Q: What surface does this minibinder cover on its target, a cupin from Alphaproteobacteria?

The target is: MIVEELIKSLELSQHPEGGWFKETYTSQITTSGRSIISMIYYLLKKDEVSRWHRVTDADELWLWHLGHPLMLSYSDNKSIKKDIKLGSNIAQGEKLQAVIPKSIWQSAQSTGDWSLVSCIVAPAFSFNGFEMANIGWEPKI

The starting binder is: GKGPGAMSEEDNKKFNKMMKEAWKEFMLLQREVRENDADDEEDRELRREYEEAERRMYEVREEMLEAAAEAAAEEERERRRQ

The two are predicted to dock like this:
């Protein structure tokens, strides 16, 4: 599968934190004026990185779909960061899904030419809760 | 842990704010395009606005990356003088 055709077919745009995205769903079910869930496609090509960021007011779920495994890193910035390899090789310990709890820093990159996931934020993504780290910042080792 | 890049704290905050604002505008238009599939002049204008917002988001990102690279180069030059 040619990644540029996938980007075009899914109508992805470059994401500010890195990679390619398209929001595909925001629920009309709300609580306290906020949608209960939102979802995007998210794609990372070789040499693209999802910059360290956190969602301070919602959990984020990562669902692996296609391509090479994706390395998802996370940290509370108080202890050594941890990694989850998302992919299809369950026998080798790859996971099909992961949950990053609210306020946990996260970063991602593909382990090969590209990786396609969905990212789900619950309650739905809000810019008020989004925090992108400065360029070059990494969590405490 | 510190990463590479020598951009000042103030410049980092400025660019992150600019990117967040451009991204927010783009997301609102992306949602509006998804919810409107009529093929008329309003839809064509909306898609032009969407494309302009997308371009602006890319331009801000590119400016930020260039500023970070220039800051790193300046830090390296200053180190060599000392």
């Amino acid at each position: 599968m040619i990644v540029e055709e996938l980007i075009k077919s899914l109508e992805l745009s470059q994401h500010p934190e890195g990679g390619w995205f398209k929001e595909t769903y925001t629920s009309q079910i709300t609580t306290s004026g906020r949608s209960i869930i939102s979802m995007i496609y998210y794609l990372l090509k070789k040499d693209e990185v999802s910059r360290w960021h956190r969602v301070t007011d919602a959990d984020e779920l990562w669902l692996w779909h296609l391509g090479h495994p994706l390395m998802l890193s996370y940290s509370d910035n108080k202890s050594i960061k941890k990694d989850i390899k998302l992919g299809s090789n369950i026998a080798q310990g790859e996971k099909l899904q992961a949950v990053i709890p609210k306020s946990i820093w996260q970063s991602a990159q593909s382990t090969g030419d590209w990786s396609l996931v969905s990212c789900i934020v619950a309650p739905a993504f809000s810019f008020n809760g989004f925090e992108m780290a400065n360029i070059g910042w990494e969590p405490k080792i | 842990g510190k990463g590479p890049g020598a951009m000042s704290e103030e410049d980092n905050k400025k660019f992150n704010k600019m990117m967040k604002e451009a991204w927010k505008e783009f997301m609102l238009l992306q949602r509006e395009v998804r919810e409107n599939d009529a093929d008329d002049e309003e839809d064509r204008e909306l898609r032009r606005e969407y494309e302009e917002a997308e371009r602006r988001m890319y331009e801000v990102r590119e400016e930020m990356l260039e500023a970070a690279a220039e800051a790193a180069a300046e830090e390296e030059r200053e180190r060599r003088r000392q």

A: Two binder helices cover a hydrophobic patch formed by the target's Pro16, Phe21, Phe125, Phe127 and Phe130, with polar Ser13, Glu23 and Asn134 around it. Every structure and outcome here is a computed prediction, with no binding measurements behind it.

Q: What does the binder gain or lose from Asn16Trp/Leu65Ile?

A: The pair is predicted to be harmless, but no improvement, so the start remains the running best. Asn16 hydrogen-bonds to target Arg51, Asn134 and the Met132 backbone, whereas tryptophan lies against Phe130 and Met132, perhaps compensating with packing. Neither residue at binder position 65 makes lasting contact.

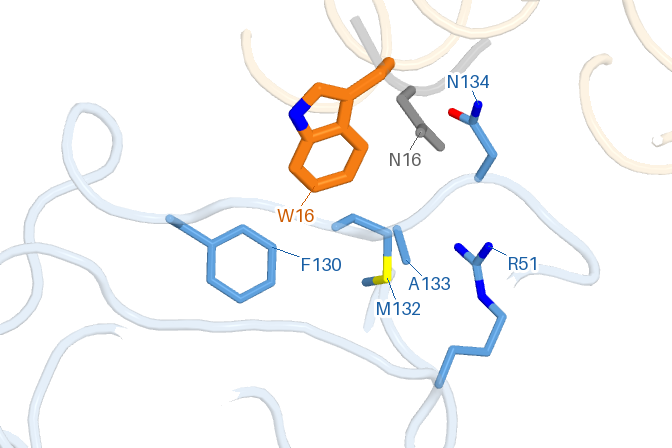
Asn16Trp near target Arg51, Phe130, Met132 and Asn134, with the old side chain gray, the new one orange and the target blue. In every panel, a dashed line is a polar contact in that particular model; the description keeps to bonds found in a majority of the models.

Q: What about Gly1Ser/Met19Phe?

A: The calculation disfavors it. Phe19 keeps methionine's contact with target Pro16 and adds Met132, but binder residue 1 loses its backbone hydrogen bond to target Glu138. The binder's Asn16 also loses its bond to target Asn134, and its Arg34 the salt bridge to target Glu23.

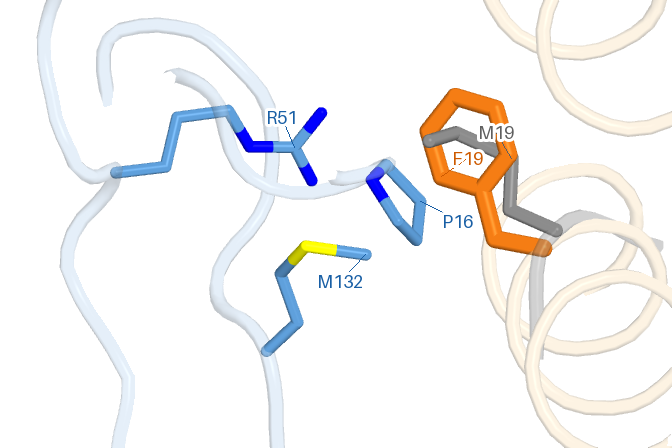
Met19Phe beside target Pro16, Arg51 and Met132.

Q: How does Asn16Gln/Glu54Arg fare?

A: It is predicted to be helpful and becomes the running best. The longer Gln16 still hydrogen-bonds to target Asn134 and the Met132 backbone, giving up Arg51 but packing against Met132. On the second helix, Arg54 bonds to target Ser13 as glutamate did. Either mutation could supply the gain.

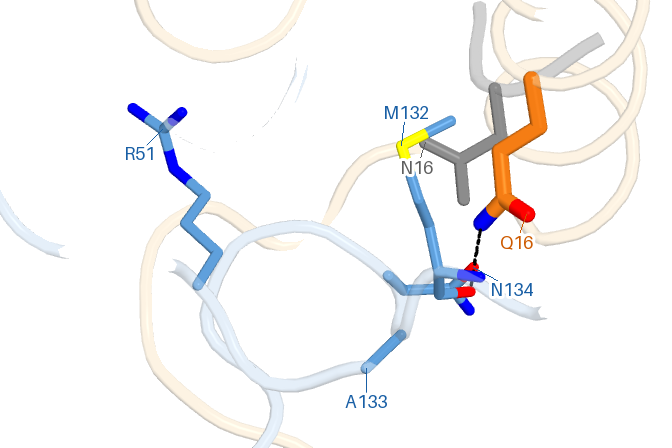
Asn16Gln with target Arg51, Met132 and Asn134.

Q: And Gly1Lys/Tyr58Phe?

A: The modelled interface deteriorates. Lacking the hydroxyl, Phe58 rests against target Gln14 and Pro16 without tyrosine's hydrogen bond to the Gln14 backbone. The binder's N-terminal loop also loses its backbone bonds to target Gly136 and Glu138.

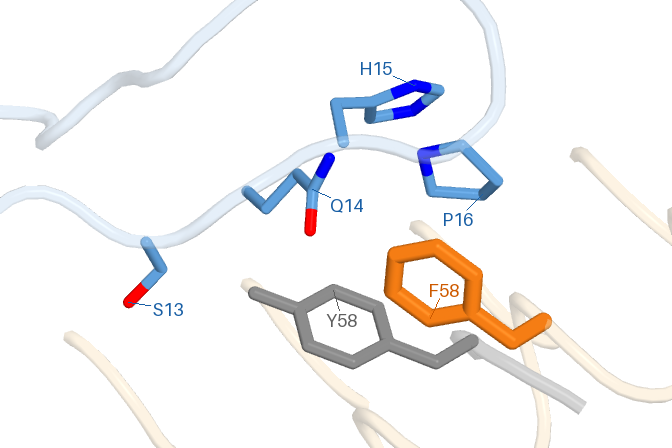
Tyr58Phe next to target Gln14 and Pro16.

Q: What happens with Arg31Glu/Arg61Phe?

A: This is expected to be a far weaker binder, and it cannot be placed reliably on the target. Arg31 forms a salt bridge with target Glu23, so glutamate plausibly turns attraction into repulsion. Arg61 only grazes target Gln14, His15 and Pro16, though its replacement may contribute.

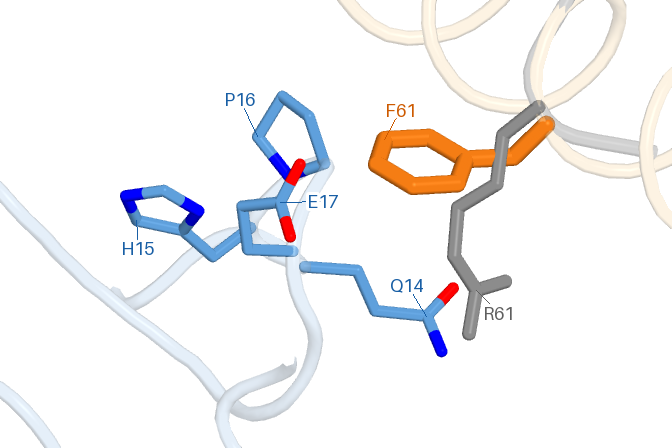
Arg61Phe laid onto the earlier design's pose, near target Gln14, His15 and Pro16.

Q: How does Tyr58Asn/Met64Tyr compare?

A: The modelled interface improves, and both mutations are carried forward. Asn58 merely brushes target Gln14, losing the backbone hydrogen bond, while Tyr64 takes over methionine's packing against target Ile135. Binder Arg54 now also presses against target Ser13, but the N-terminal loop loses backbone bonds. These contacts do not readily explain the gain.

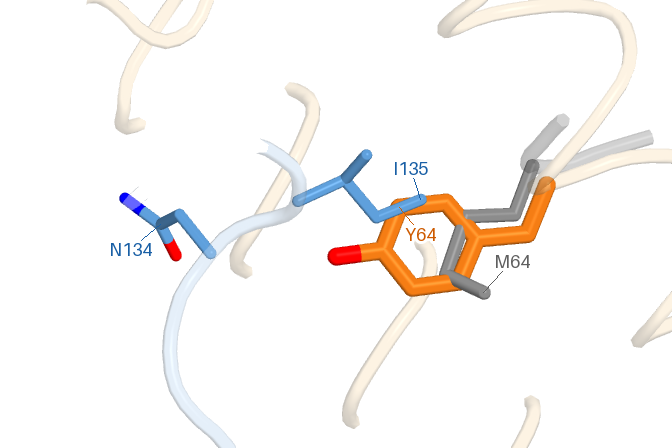
Met64Tyr beside target Asn134 and Ile135.

Q: What does the Trp23Thr/Arg61Ser trial show?

A: It is predicted to be harmful. Trp23 spans target His15, Pro16, Phe125, Phe127 and Phe130, of which threonine reaches only Pro16 and Phe127. In the running best, Arg61 lies along target Gln14 and Pro16 and bonds to the His15 backbone, while serine retains just Pro16. Both replacements probably cover too little surface.

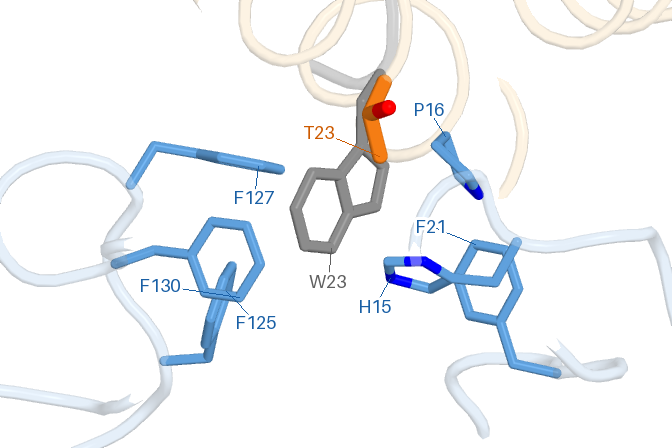
Trp23Thr among target His15, Pro16, Phe125, Phe127 and Phe130.

Q: And Arg61Lys/Ala68Pro?

A: The calculation strongly disfavors this pair. Lys61 keeps the charge but loses the bond to the target's His15 backbone. Target Ile135 loses its packing with binder positions 68 and 64, possibly because proline distorts the second helix.

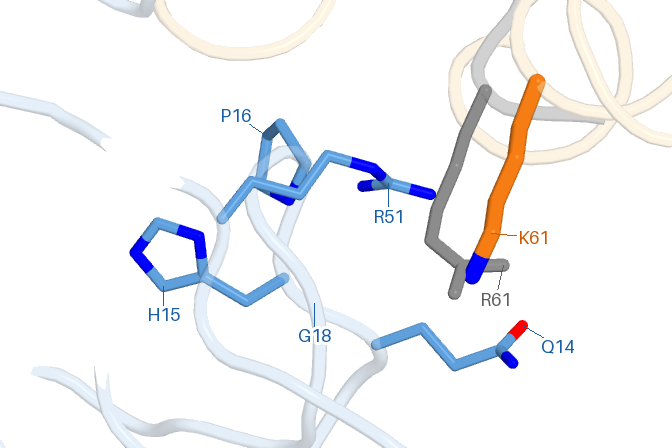
Arg61Lys with target Gln14, His15, Pro16 and Arg51.

Q: What comes of Gln30Gly/Leu65Phe?

A: The prediction is essentially unchanged, so neither is kept. Glycine gives up Gln30's packing against target Lys22 and its bond to the Glu23 backbone. Phe65 settles against target Arg51 and Ile135, which leucine hardly reaches. The effects may cancel, or both may be small.

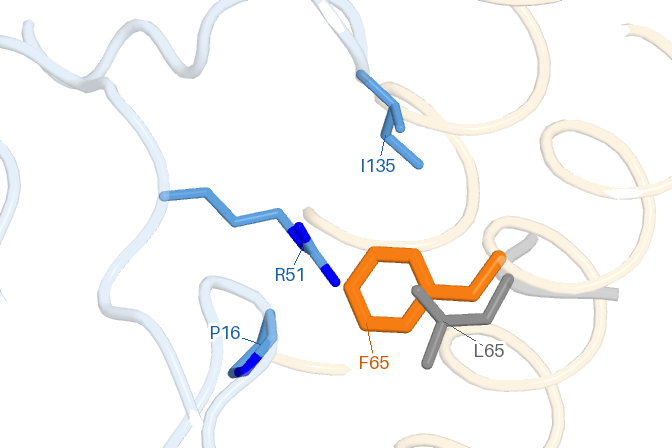
Leu65Phe near target Arg51 and Ile135.

Q: What about Met19Leu/Gln30Glu?

A: This is expected to be a stronger binder, and it becomes the running best. Branched Leu19 contacts target Met132 as well as Pro16, while Glu30 only skims target Lys22 and Glu23, losing glutamine's hydrogen bond. The backbone of binder Gly1 gains a bond to target Trp137. Leucine's fit is a plausible cause, but it is not isolated.

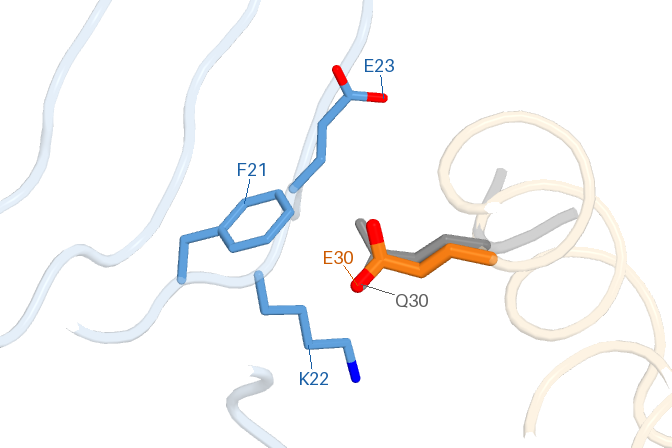
Gln30Glu beside target Phe21, Lys22 and Glu23.

Q: How does Trp23Met/Lys24Val do?

A: It is disfavored by the calculation. Met23 touches the same target residues as tryptophan, and Val24 meets target Phe127 as lysine does, so the contacts leave this unexplained. A flexible chain may fill the aromatic patch less well than a broad, rigid ring.

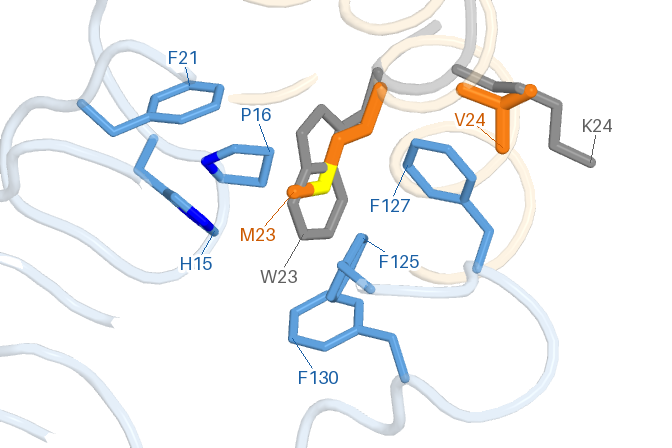
Trp23Met/Lys24Val with target His15, Pro16, Phe125, Phe127 and Phe130.

Q: And Gln16Tyr/Leu19Phe?

A: The modelled interface deteriorates sharply. Tyr16 stays against target Met132 but exchanges glutamine's current bonds, to Asn134 and the Ala133 backbone, for one to the Phe130 backbone. Phe19 loses target Met132, and the binder's Glu9 and Lys20 lose bonds to target Asn134 and Phe130, respectively. Two rings a helical turn apart may crowd this spot.

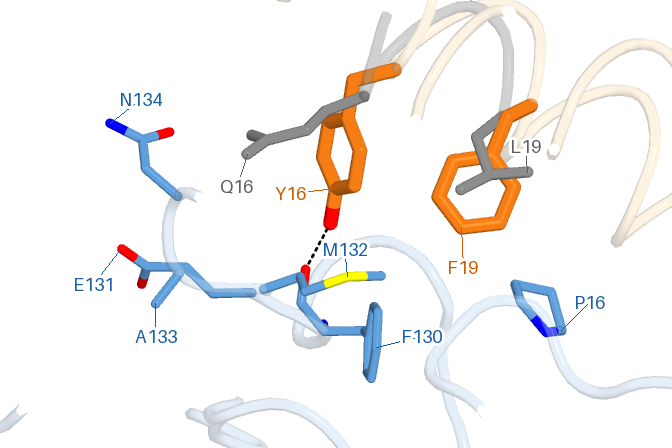
Gln16Tyr/Leu19Phe near target Pro16, Phe130, Met132 and Asn134.

Q: What is the effect of Met7Leu/Met27Leu?

A: It is predicted to be harmless, though it is not adopted. Binder loop position 7 has no persistent contact either way. Leu27 keeps methionine's contacts with target Glu23 and Phe127 but misses Phe21, suggesting some latitude in shape here.

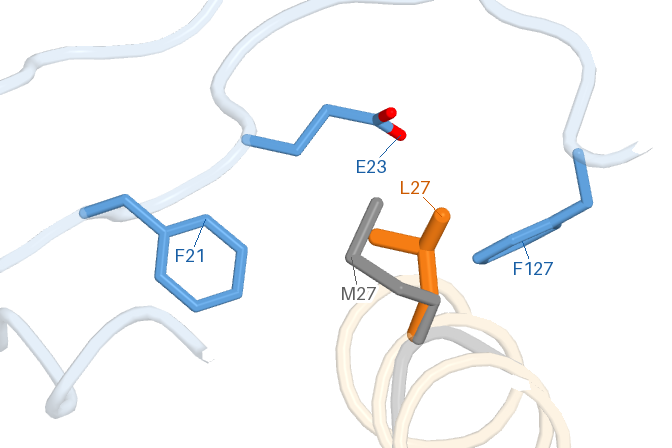
Met27Leu among target Phe21, Glu23 and Phe127.

Q: How about Asn12Tyr/Arg54Phe?

A: A much weaker binder is expected, and it sits differently on the target. Asn12's packing against target Asn134 disappears, as does Arg54's hydrogen bond to target Ser13, and neither ring finds a stable partner. With the whole binder moved, the cause is hard to assign.

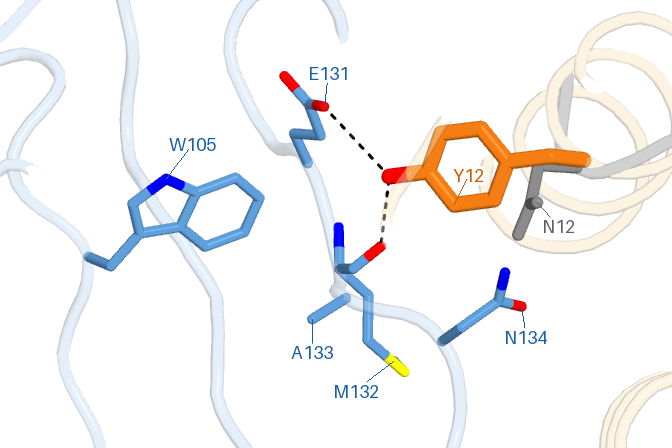
Asn12Tyr, with the old binder laid onto the new pose, near target Trp105, Met132 and Asn134.

Q: What does Gly1Tyr/Lys20Met do?

A: The calculation is indifferent, and the running best stands. Tyr1 loses the bond to target Trp137. Met20 cannot make lysine's hydrogen bonds to the backbone of target Phe127 and Phe130, but it lies against both residues, which may compensate.

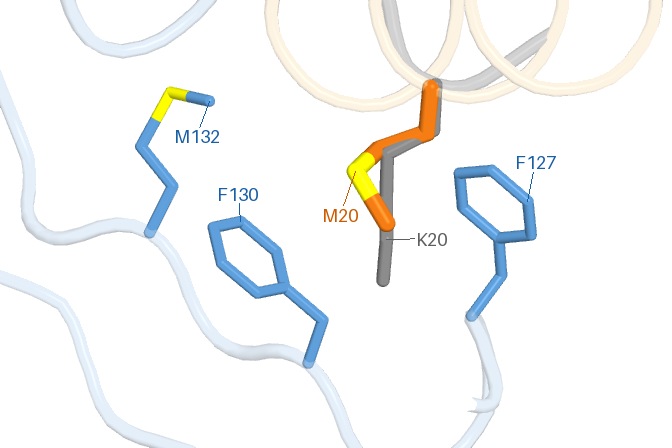
Lys20Met beside target Phe127, Phe130 and Met132.

Q: And Trp23Met/Phe26Asn?

A: This pair is predicted to be harmful. Here Met23 misses target His15 and Phe125, and small, polar Asn26 abandons phenylalanine's packing against target Ser13 and Phe21. Binder Arg54 also loses its bond to target Ser13. Thinner hydrophobic coverage is a likely reason.

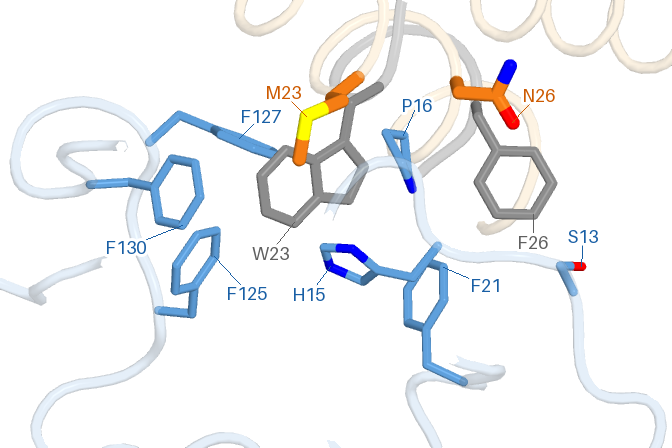
Trp23Met/Phe26Asn with target Ser13, His15, Phe21, Phe125 and Phe127.

Q: How does Leu19Arg/Arg61Met turn out?

A: It is heavily disfavored by the calculation, with no dependable placement for the binder. Arg19 would bring a charge to where leucine meets the nonpolar target residues Pro16 and Met132, and Met61 cannot reproduce arginine's bond to the target's His15 backbone. Either could be responsible.

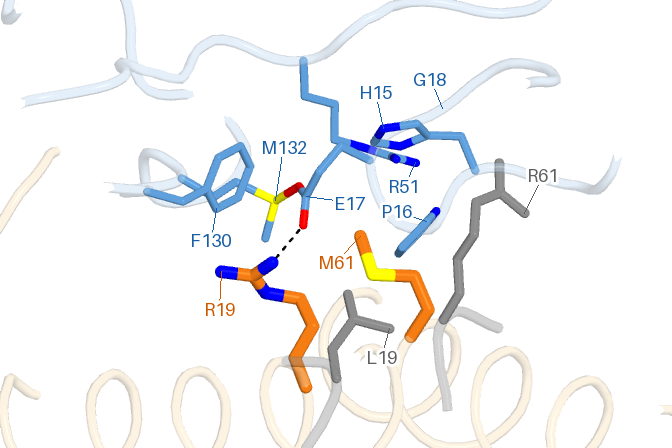
Leu19Arg/Arg61Met near target His15, Pro16, Arg51 and Met132.

Q: What about Lys2Leu/Gln16Asp?

A: It is predicted to be very harmful, and the binding arrangement becomes uncertain. Lys2 has only glancing contact with target Asn134 and Trp137, so suspicion falls on Asp16. Shorter than glutamine and negatively charged, its side chain cannot donate hydrogen bonds to target Ala133 or Asn134.

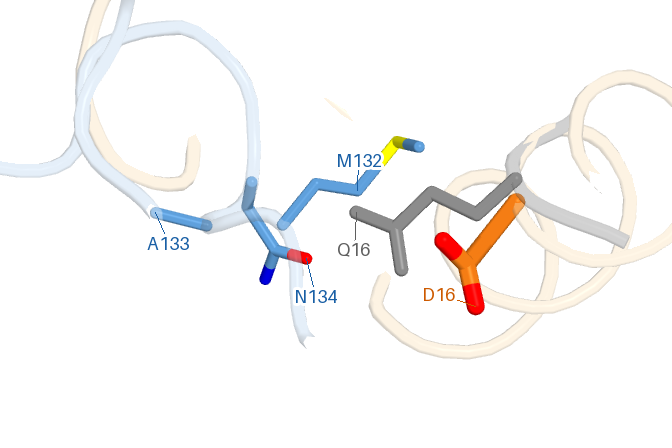
Gln16Asp laid onto the earlier design's pose, beside target Met132, Ala133 and Asn134.

Q: And Arg34Lys/Arg54Met?

A: The modelled interface deteriorates greatly. Lys34 keeps the bond to the target's Glu23 backbone but loses the salt bridge despite its positive charge. Met54 loses the hydrogen bond to target Ser13 and scarcely reaches it. Arginine's length and spread of hydrogen-bond donors may matter at either site.

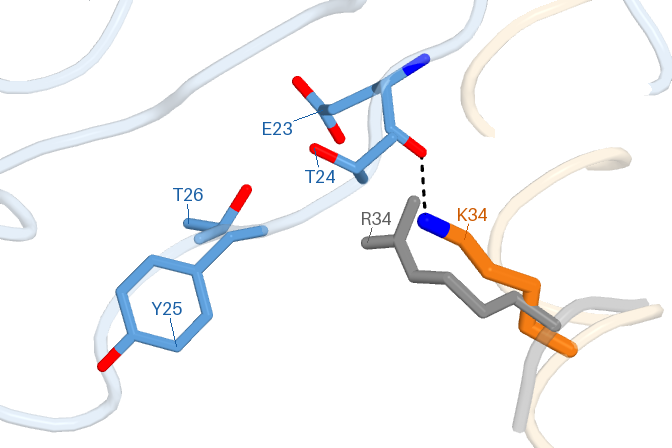
Arg34Lys next to target Glu23, Thr24, Tyr25 and Thr26.

Q: Which design is best overall?

A: The one carrying Asn16Gln/Met19Leu/Gln30Glu/Glu54Arg/Tyr58Asn/Met64Tyr. The calculation favors it far above the start, and its interface is predicted with confidence.

Its sequence is: GKGPGAMSEEDNKKFQKMLKEAWKEFMLLEREVRENDADDEEDRELRREYEEARRRMNEVREEYLEAAAEAAAEEERERRRQ

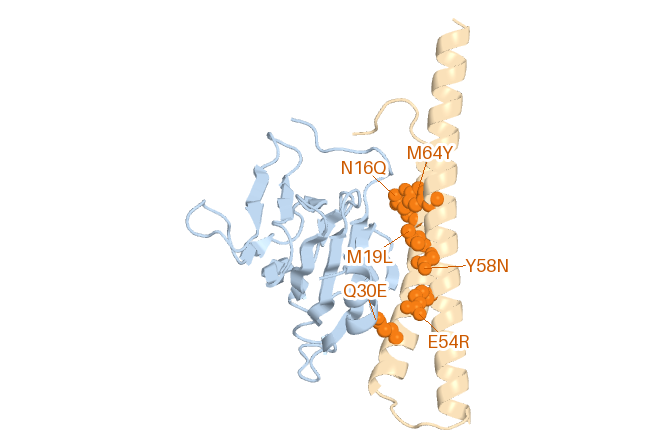
The whole final complex, with the target pale blue, the binder pale orange and side chains that differ from the start as orange spheres.

Q: What does this target want from a binder?

A: The predictions favor a hydrophobic center on the binder's first helix: broad Trp23 over the target's Pro16 and phenylalanine cluster, Phe26 against target Phe21, and medium-sized nonpolar side chains at 19 and 27. On the second helix, Tyr64 and Ala68 cover target Ile135.

Around that center they favor long polar side chains. Binder Gln16 reaches target Ala133 and Asn134, binder Arg31 and Arg34 pair with target Glu23, binder Arg54 bonds to target Ser13, and binder Arg61 to the target's His15 backbone. Binder positions 7, 20, 30 and 65 appear more tolerant.

Predicted binding suffers in designs that shrink Trp23, replace those arginines even with lysine, put aspartate at 16, put phenylalanine or arginine at 19, or introduce proline into the second helix. Since the mutations come in pairs, each of these single-position preferences remains an inference.